User: The target is a TusA family sulfurtransferase from Bacillota: MSKKIDCLGDFCPIPLLKAEQEYKKIKNGEKFTIITDLSCATSNIRSAFKDEKCIIEDEEEMPGIWKITIKKL
The starting binder is an antibody Fv: VH: EVQLQQPGPVLVKPGASVRMSCKASGYTFTDGSINWVKQSHGKSLEWIGIISPGYGITKYNQKFKGKATLTVDTSSSTAYMELNSLTSEDSAVYYCTRLSLDDETGRPESYWGQGTSVTVSS VL: DVVLTQTPLSLPVNIGDQASISCKSTKSLVYDDGLSYLDWYLQKPGQSPQLLIYLNSNRASGVPDRFSGSGSGTDFTLKISRVEAEDLGVYYCFQNLSSRTFGSGTKLEIK

The two are predicted to dock like this:
């Protein structure tokens, strides 16, 4: 159902590159979550997916740890 | 438990190549990147590059482009680094390392191999 | 390339002392989010390095609260409020903003 993609220690643009590959794999209504220690990943992902039919939610679960969830519509 | 296992010391001749392994266990190999770090004798640490198994993503420190080649074998959960055209400047300890969240604390924890000592000698 | 210079090179202390290690960057490590992308590592004698502090001030898993990181921009400090024997080793700062580089290292020694 929801896949978690571990991007700890990945610098930009690696989290975006992983997100793009995963987005191609999922069907409408499915989602995945990127876990990163780089807040720049959130803005990179939002910018790259701005014209896609998807929902992007992000939260800082711990200080310096971000979860970015992308749901394909 | 997460482990990164590296081979013991190697002695190689100038001009040769060496390929060293980093065997991962205790986690799903495609669930995170492997970084490589050089520690020269009497010198600080240098980041060499990163490889993301399962995604086909590899990035290098510019200093090591053309010197180091990072690969993975997902069937054996093993990352590899090859160093070519060896000189005495390549004599160092080489580490593989991974960062992941500790499930209990939710905070990052780093995992390192024990390092492979490479000695380039005539 | 971003150069990280640590001082002192060697820091002899007694058990129970407070210790302070400086890391200075040739370029600001602050990203557009206002955060400083500077980590600290400890390499104990005969061991591989291990992460202590990430994003300037956050302790990694299992790191005691006697370790704290502070600073901003180009000037960073790692403090140990009460040094214990297990704290011996070489401390490295590491910048994760541009070209990923390590500091020169500071050896913590017990007198």
């Amino acid at each position: 159902m929801s896949k978690k993609i571990d991007c700890l220690g990945d610098f930009c643009p690696i989290p975006l590159l992983k997100a793009e590959q995963e987005y191609k794999k999922i069907k409408n209504g499915e989602k995945f979550t990127i876990i990163t220690d780089l807040s720049c990943a959130t803005s990179n992902i939002r910018s790259a997916f701005k014209d896609e039919k998807c929902i992007i939610e992000d939260e800082e679960e711990m200080p310096g740890i971000w979860k970015i969830t992308i749901k394909k519509l | 438990e997460v482990q990164l296992q590296q081979p013991g010391p190697v002695l190689v001749k100038p001009g040769a190549s060496v390929r060293m392994s980093c065997k991962a266990s205790g986690y799903t190999f495609t669930d995170g990147s492997i970084n490589w770090v050089k520690q020269s004798h009497g010198k600080s640490l240098e980041w060499i590059g990163i490889i993301s198994p399962g995604y086909g993503i590899t990035k290098y420190n510019q200093k090591f482009k053309g010197k180091a080649t990072l690969t993975v074998d997902t069937s054996s959960s093993t990352a590899y680094m090859e160093l070519n055209s060896l000189t005495s400047e390549d004599s160092a300890v080489y580490y593989c390392t991974r960062l992941s969240l500790d499930d209990e604390t939710g905070r990052p924890e780093s995992y390192w191999g024990q390092g492979t000592s490479v000695t380039v000698s005539s | 390339d971003v150069v990280l210079t640590q001082t002192p090179l060697s820091l002899p202390v007694n058990i129970g002392d407070q210790a302070s290690i400086s890391c200075k960057s040739t370029k600001s490590l602050v990203y557009d989010d206002g955060l400083s992308y500077l980590d600290w590592y400890l390499q104990k004698p005969g061991q591989s390095p291990q992460l202590l502090i990430y994003l300037n001030s956050n302790r990694a898993s299992g790191v005691p609260d006697r370790f704290s990181g502070s600073g901003s921009g180009t000037d960073f400090t790692l403090k140990i409020s009460r040094v214990e024997a297990e704290d011996l080793g070489v401390y490295y700062c590491f910048q994760n903003l541009s070209s990923r580089t390590f500091g020169s290292g500071t050896k913590l020694e017990i007198k």
Where do they meet?

Model: The heavy chain covers target D6, the L8–F11 loop and a helix carrying I14, K18, Q21 and E22. The light chain reaches L38–C40 and P63–W66. Numbering is sequential along each chain. All structures and binding effects here are computed, not measured, and may be mistaken.

User: What happens in a trial of heavy-chain G54L, Y55V, R98H and L99P?

Model: The set is predicted to be strongly deleterious, leaving no reliable binding mode. It removes Y55's contacts with the target helix, R98's salt bridge to target D6 and L99's packing on L8 and G9. Any of these losses could matter.

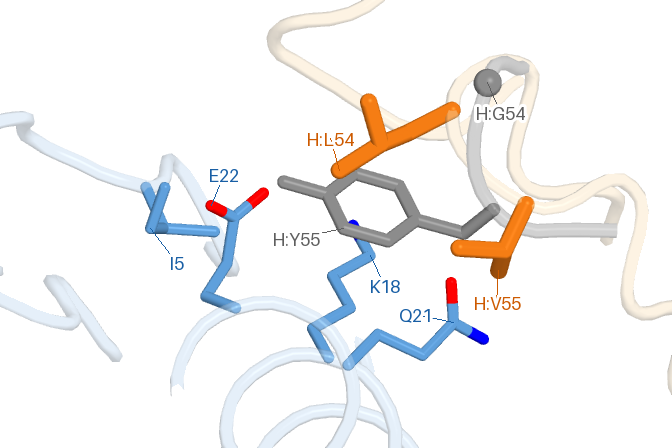
Heavy-chain Y55V and G54L laid onto the earlier pose near K18, Q21 and E22, with old side chains gray, new ones orange and target residues blue. In every panel, a dashed line is a polar contact in that particular model; a bond that most other predictions lack is treated as absent in the text.

User: And heavy-chain L99H with light-chain L55E?

Model: A strongly deleterious effect is predicted, and the docking becomes uncertain. The leucines pack on target L8 and G9, and on G64 and W66, respectively. Polar replacements may suit these largely nonpolar patches poorly.

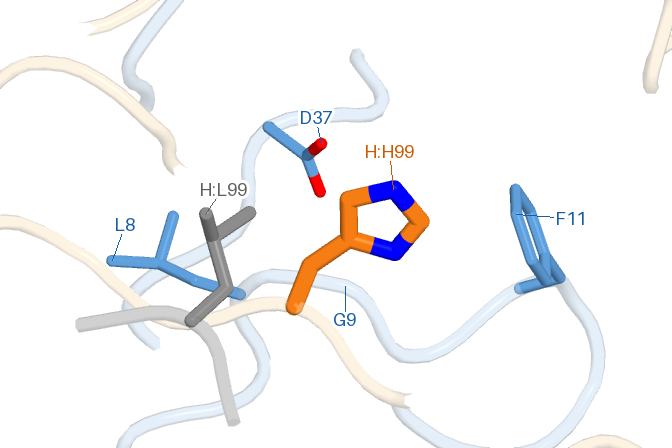
Heavy-chain L99H near target L8, G9 and F11.

User: What about heavy-chain S33F and I50L?

Model: This pair is predicted to be strongly deleterious, with no dependable pose. S33 hydrogen-bonds to target D10 and K18, which phenylalanine's bulky ring cannot do. Leucine may also fit target F11 and I14 differently from isoleucine.

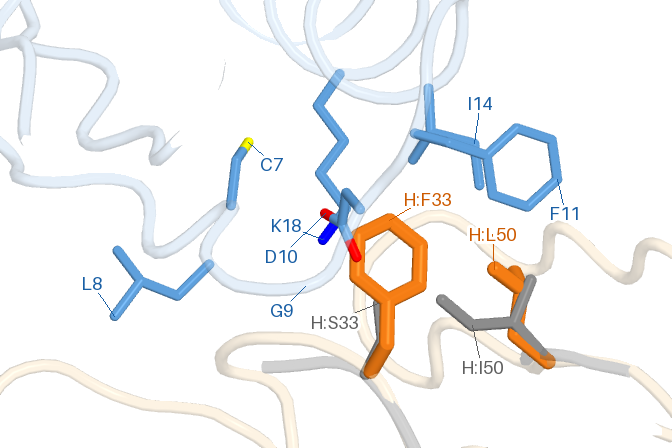
Heavy-chain S33F and I50L laid onto the earlier pose near target D10, F11, I14 and K18.

User: Heavy-chain R98S with light-chain Y37W?

Model: Together they are predicted to be deleterious. Serine loses the salt bridge to target D6. Tryptophan keeps the packing on target L38 and adds C40, but retains only one of tyrosine's hydrogen bonds to S39, losing the one to its backbone. The lost polar contacts may outweigh the added packing.

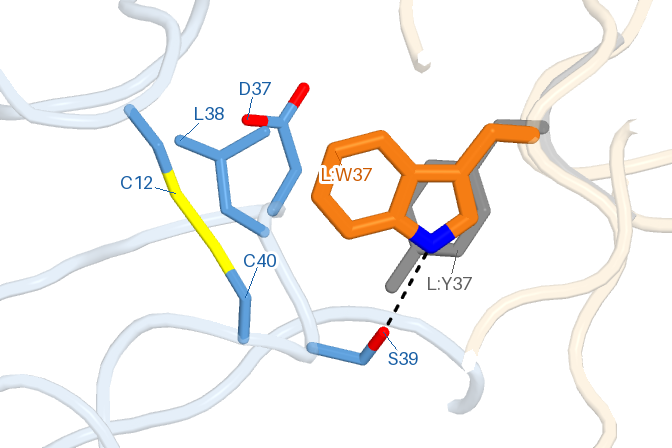
Light-chain Y37W near target L38, S39 and C40.

User: How do heavy-chain Y55Q and K59S fare with light-chain Y37F and N58F?

Model: They are predicted to be deleterious. Q55 still reaches target K18 and Q21 but loses E22, while the short S59 gives up packing on F11 and I14. F37 lacks the hydroxyl that bonds to target S39, and F58 lies against P63 as asparagine does. The starting sequence remains the working design.

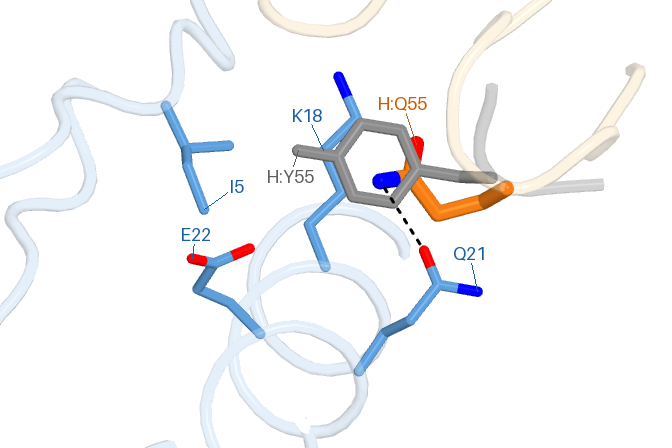
Heavy-chain Y55Q near target K18, Q21 and E22.

User: What do light-chain L35K and L55I do?

Model: The pair is predicted to be beneficial and enters the working design. K35 preserves leucine's packing on target W66 and adds a salt bridge to E60, while I55 keeps the contacts with G64 and W66. Lysine's hydrocarbon stem and charged tip plausibly explain the gain, though neither change is tested alone.

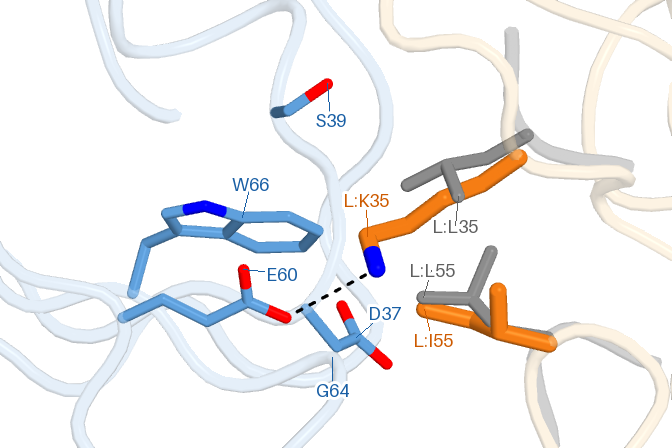
Light-chain L35K and L55I near target E60, G64 and W66.

User: What about heavy-chain Y55E by itself?

Model: The change is predicted to be strongly deleterious. Tyrosine packs along target K18, Q21 and E22 and hydrogen-bonds to the latter two, whereas glutamate keeps only the packing on K18. Heavy-chain S33 and I50 also lose their contacts with that helix. Losing the ring probably hurts, and target E22 may repel the new charge.

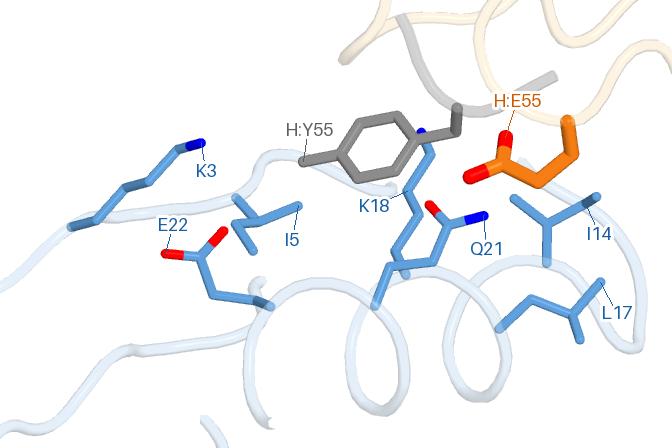
Heavy-chain Y55E near target K18, Q21 and E22.

User: And heavy-chain D31A, I50V and P108G with light-chain Y31K?

Model: The combination is predicted to be strongly deleterious, and the complex cannot be placed with confidence. D31 only grazes target D6, but I50 packs on D10, F11 and I14, P108 on I65, and Y31 on C40. Trimming or replacing these side chains may remove too much nonpolar surface at once.

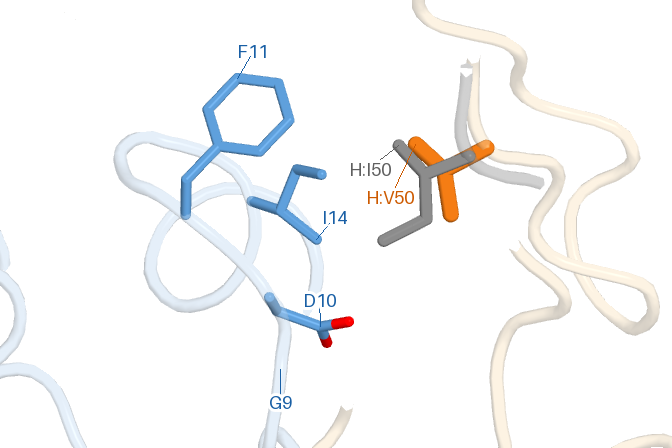
Heavy-chain I50V laid onto the earlier pose near target D10, F11 and I14.

User: Heavy-chain K59L and S100H?

Model: These are predicted to be about neutral and are not carried forward. Leucine keeps lysine's packing on target I14 but loses F11, and H100, like serine, only brushes D6 and L8. Position 59 therefore seems not to need a charge.

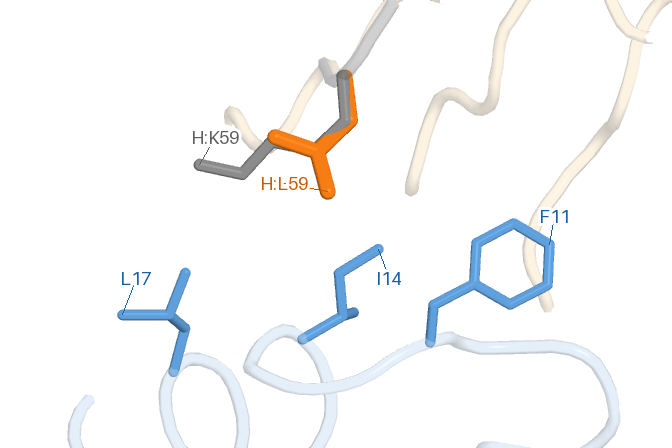
Heavy-chain K59L near target F11, I14 and L17.

User: What comes of heavy-chain Y55N with I57W?

Model: This trial is predicted to be strongly deleterious, yielding no trustworthy pose. Asparagine is probably too short to cover tyrosine's stretch of helix, and tryptophan may crowd the spot where I57 meets target I14 and L17.

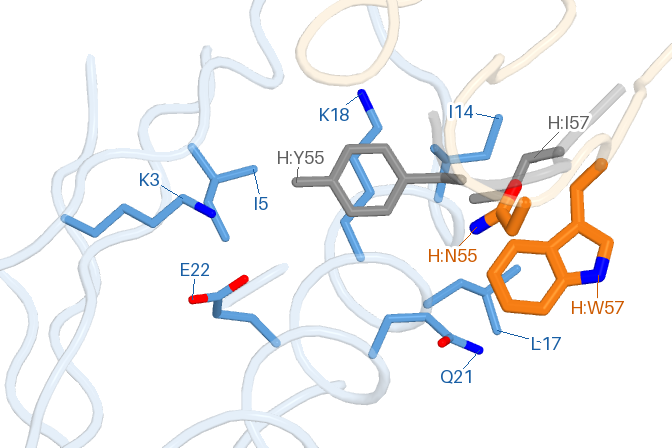
Heavy-chain Y55N and I57W near target I14, L17, K18, Q21 and E22.

User: How about heavy-chain G32S, S52H, G106D and P108S?

Model: Their joint effect is predicted to be strongly deleterious, with the binding mode unresolved. G32, S52 and G106 make only glancing contacts in the working design, but larger residues may not fit there. Replacing P108, which rests on target I65, could also loosen CDR-H3.

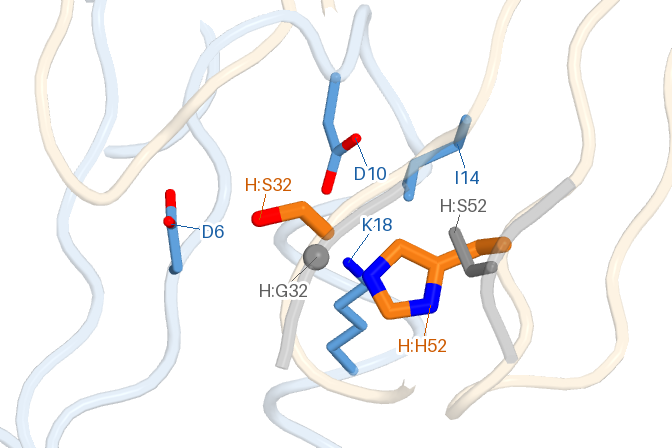
Heavy-chain S52H and G32S laid onto the earlier pose near target D6, D10, I14 and K18.

User: What does light-chain R100K do alone?

Model: It is predicted to be beneficial and joins the working design. Like arginine, lysine hydrogen-bonds to the backbone of target G9 and packs on F11. Elsewhere, heavy-chain S52 regains its starting hydrogen bond to target K18. The slimmer side chain may let the interface settle better, but its own contacts do not explain the gain.

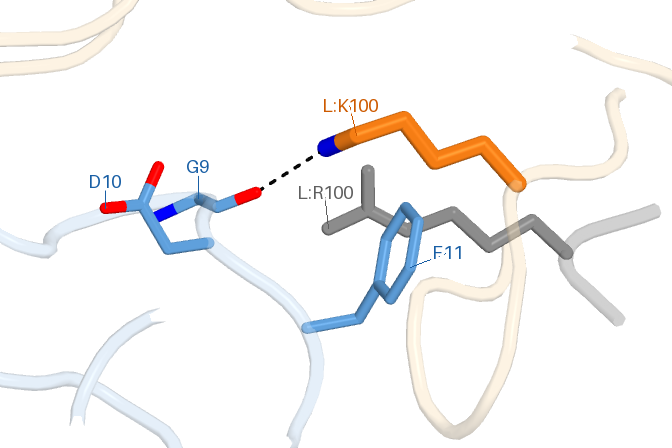
Light-chain R100K near target G9, D10 and F11.

User: And heavy-chain Y55D?

Model: Aspartate here is predicted to be strongly deleterious. It packs only on target Q21, losing K18, E22 and tyrosine's hydrogen bonds. As with glutamate, a smaller, acidic side chain seems a poor substitute for the ring and hydroxyl.

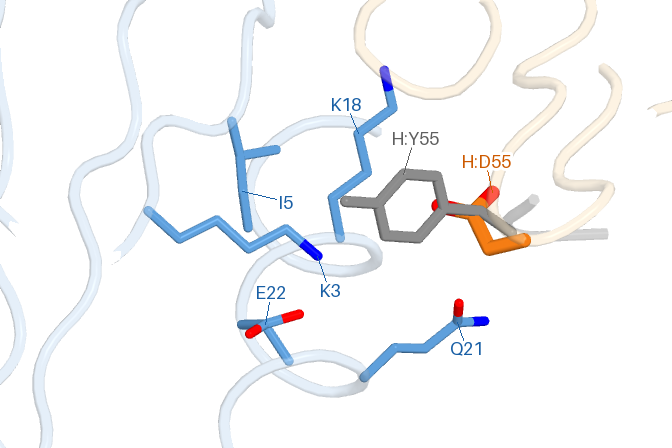
Heavy-chain Y55D near target K18, Q21 and E22.

User: What about heavy-chain D31E and R107W with light-chain S98M and S99W?

Model: The set is predicted to be beneficial, so the working design takes all four. W107 packs on target M62 and P63, where arginine only skims M62, and W99 turns serine's faint contact with F11 into packing. E31 keeps a backbone hydrogen bond to target D6, M98 makes no consistent contact, and heavy-chain S100 gains a hydrogen bond to D6. The tryptophans' broad nonpolar faces are a likely explanation, but no change is isolated.

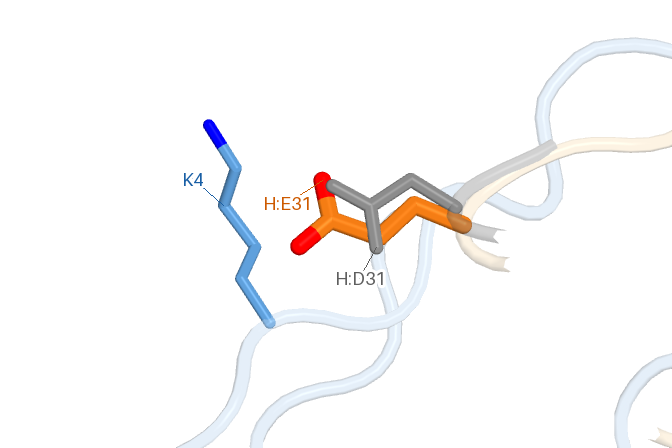
Heavy-chain D31E near target K4.

User: Heavy-chain G106S with light-chain Y37I, N58S and L97K?

Model: These changes are predicted to be deleterious. I37 still packs on target L38 but cannot hydrogen-bond to S39. The other three positions have little target contact before or after, although CDR-H3 loses packing on target G9, P63 and I65. Every trial replacing Y37 loses the bond to the S39 backbone, suggesting that it matters, though other changes always come along.

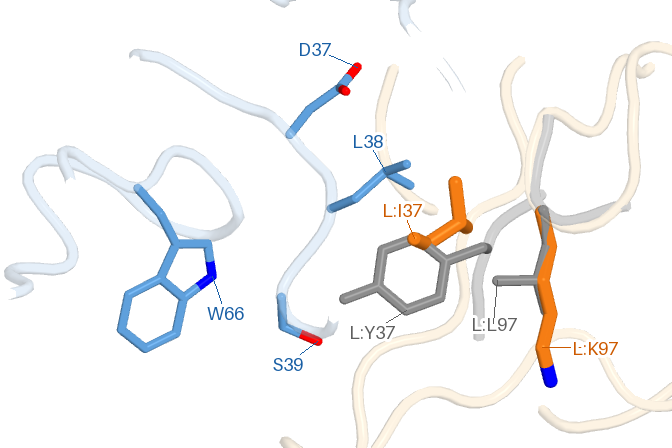
Light-chain Y37I and L97K near target D37, L38 and S39.

User: And heavy-chain I57Y with W107R?

Model: A strongly deleterious result is predicted. Y57 keeps target L17 but loses I14, and restoring R107 keeps M62 but loses P63. Heavy-chain S52 also loses its bond to target K18. Arginine is tolerated at 107 in earlier designs, so the ring at 57 may account for much of the drop.

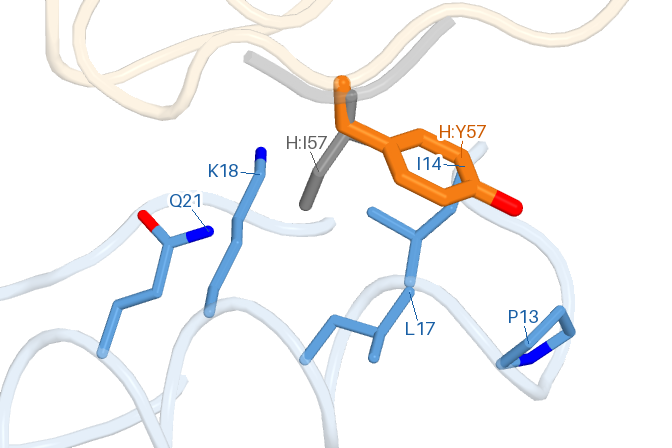
Heavy-chain I57Y near target I14, L17 and K18.

User: Which design comes out best overall?

Model: The best carries heavy-chain D31E and R107W with light-chain L35K, L55I, S98M, S99W and R100K. It is predicted to bind far better than the start, with a confidently modelled interface.
Its sequence is: VH: EVQLQQPGPVLVKPGASVRMSCKASGYTFTEGSINWVKQSHGKSLEWIGIISPGYGITKYNQKFKGKATLTVDTSSSTAYMELNSLTSEDSAVYYCTRLSLDDETGWPESYWGQGTSVTVSS VL: DVVLTQTPLSLPVNIGDQASISCKSTKSLVYDDGKSYLDWYLQKPGQSPQLLIYINSNRASGVPDRFSGSGSGTDFTLKISRVEAEDLGVYYCFQNLMWKTFGSGTKLEIK

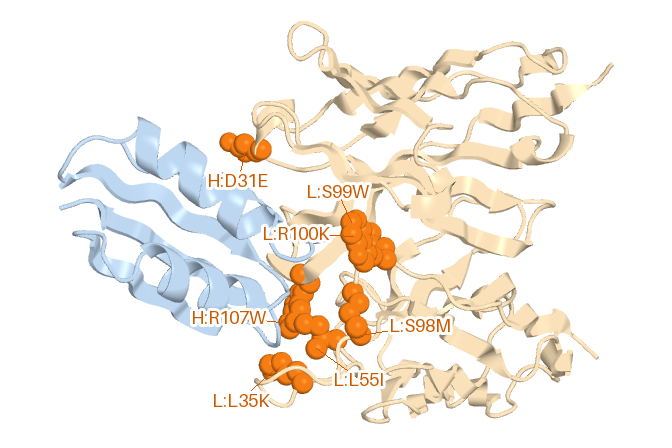
The final complex, with the target pale blue, the binder pale orange and side chains that differ from the start as orange spheres.

User: What does this target want from a binder?

Model: The predictions favor tyrosine at heavy-chain 55, spanning target K18, Q21 and E22, and support lysine over arginine at light-chain 100, beside G9 and F11. Single changes back both preferences.

The rest is inferred from grouped changes. On the heavy chain, the predictions favor small serines at 33 and 52 near target K18, R98 against D6, and branched nonpolar I50, I57 and L99 over I14, L17 and the L8–F11 loop. P108 covers target I65, and W107 covers M62 and P63. On the light chain, they favor Y37's hydroxyl at target S39, K35 bridging E60 and W66, a nonpolar residue at 55 against G64, and W99 on F11.

They argue against acids at heavy-chain 55 and, less firmly, against large rings at heavy-chain 33 and 57 or polar replacements for the residues covering nonpolar patches. The changes they favor preserve the existing hydrogen bonds while adding packing or a complementary charge around them.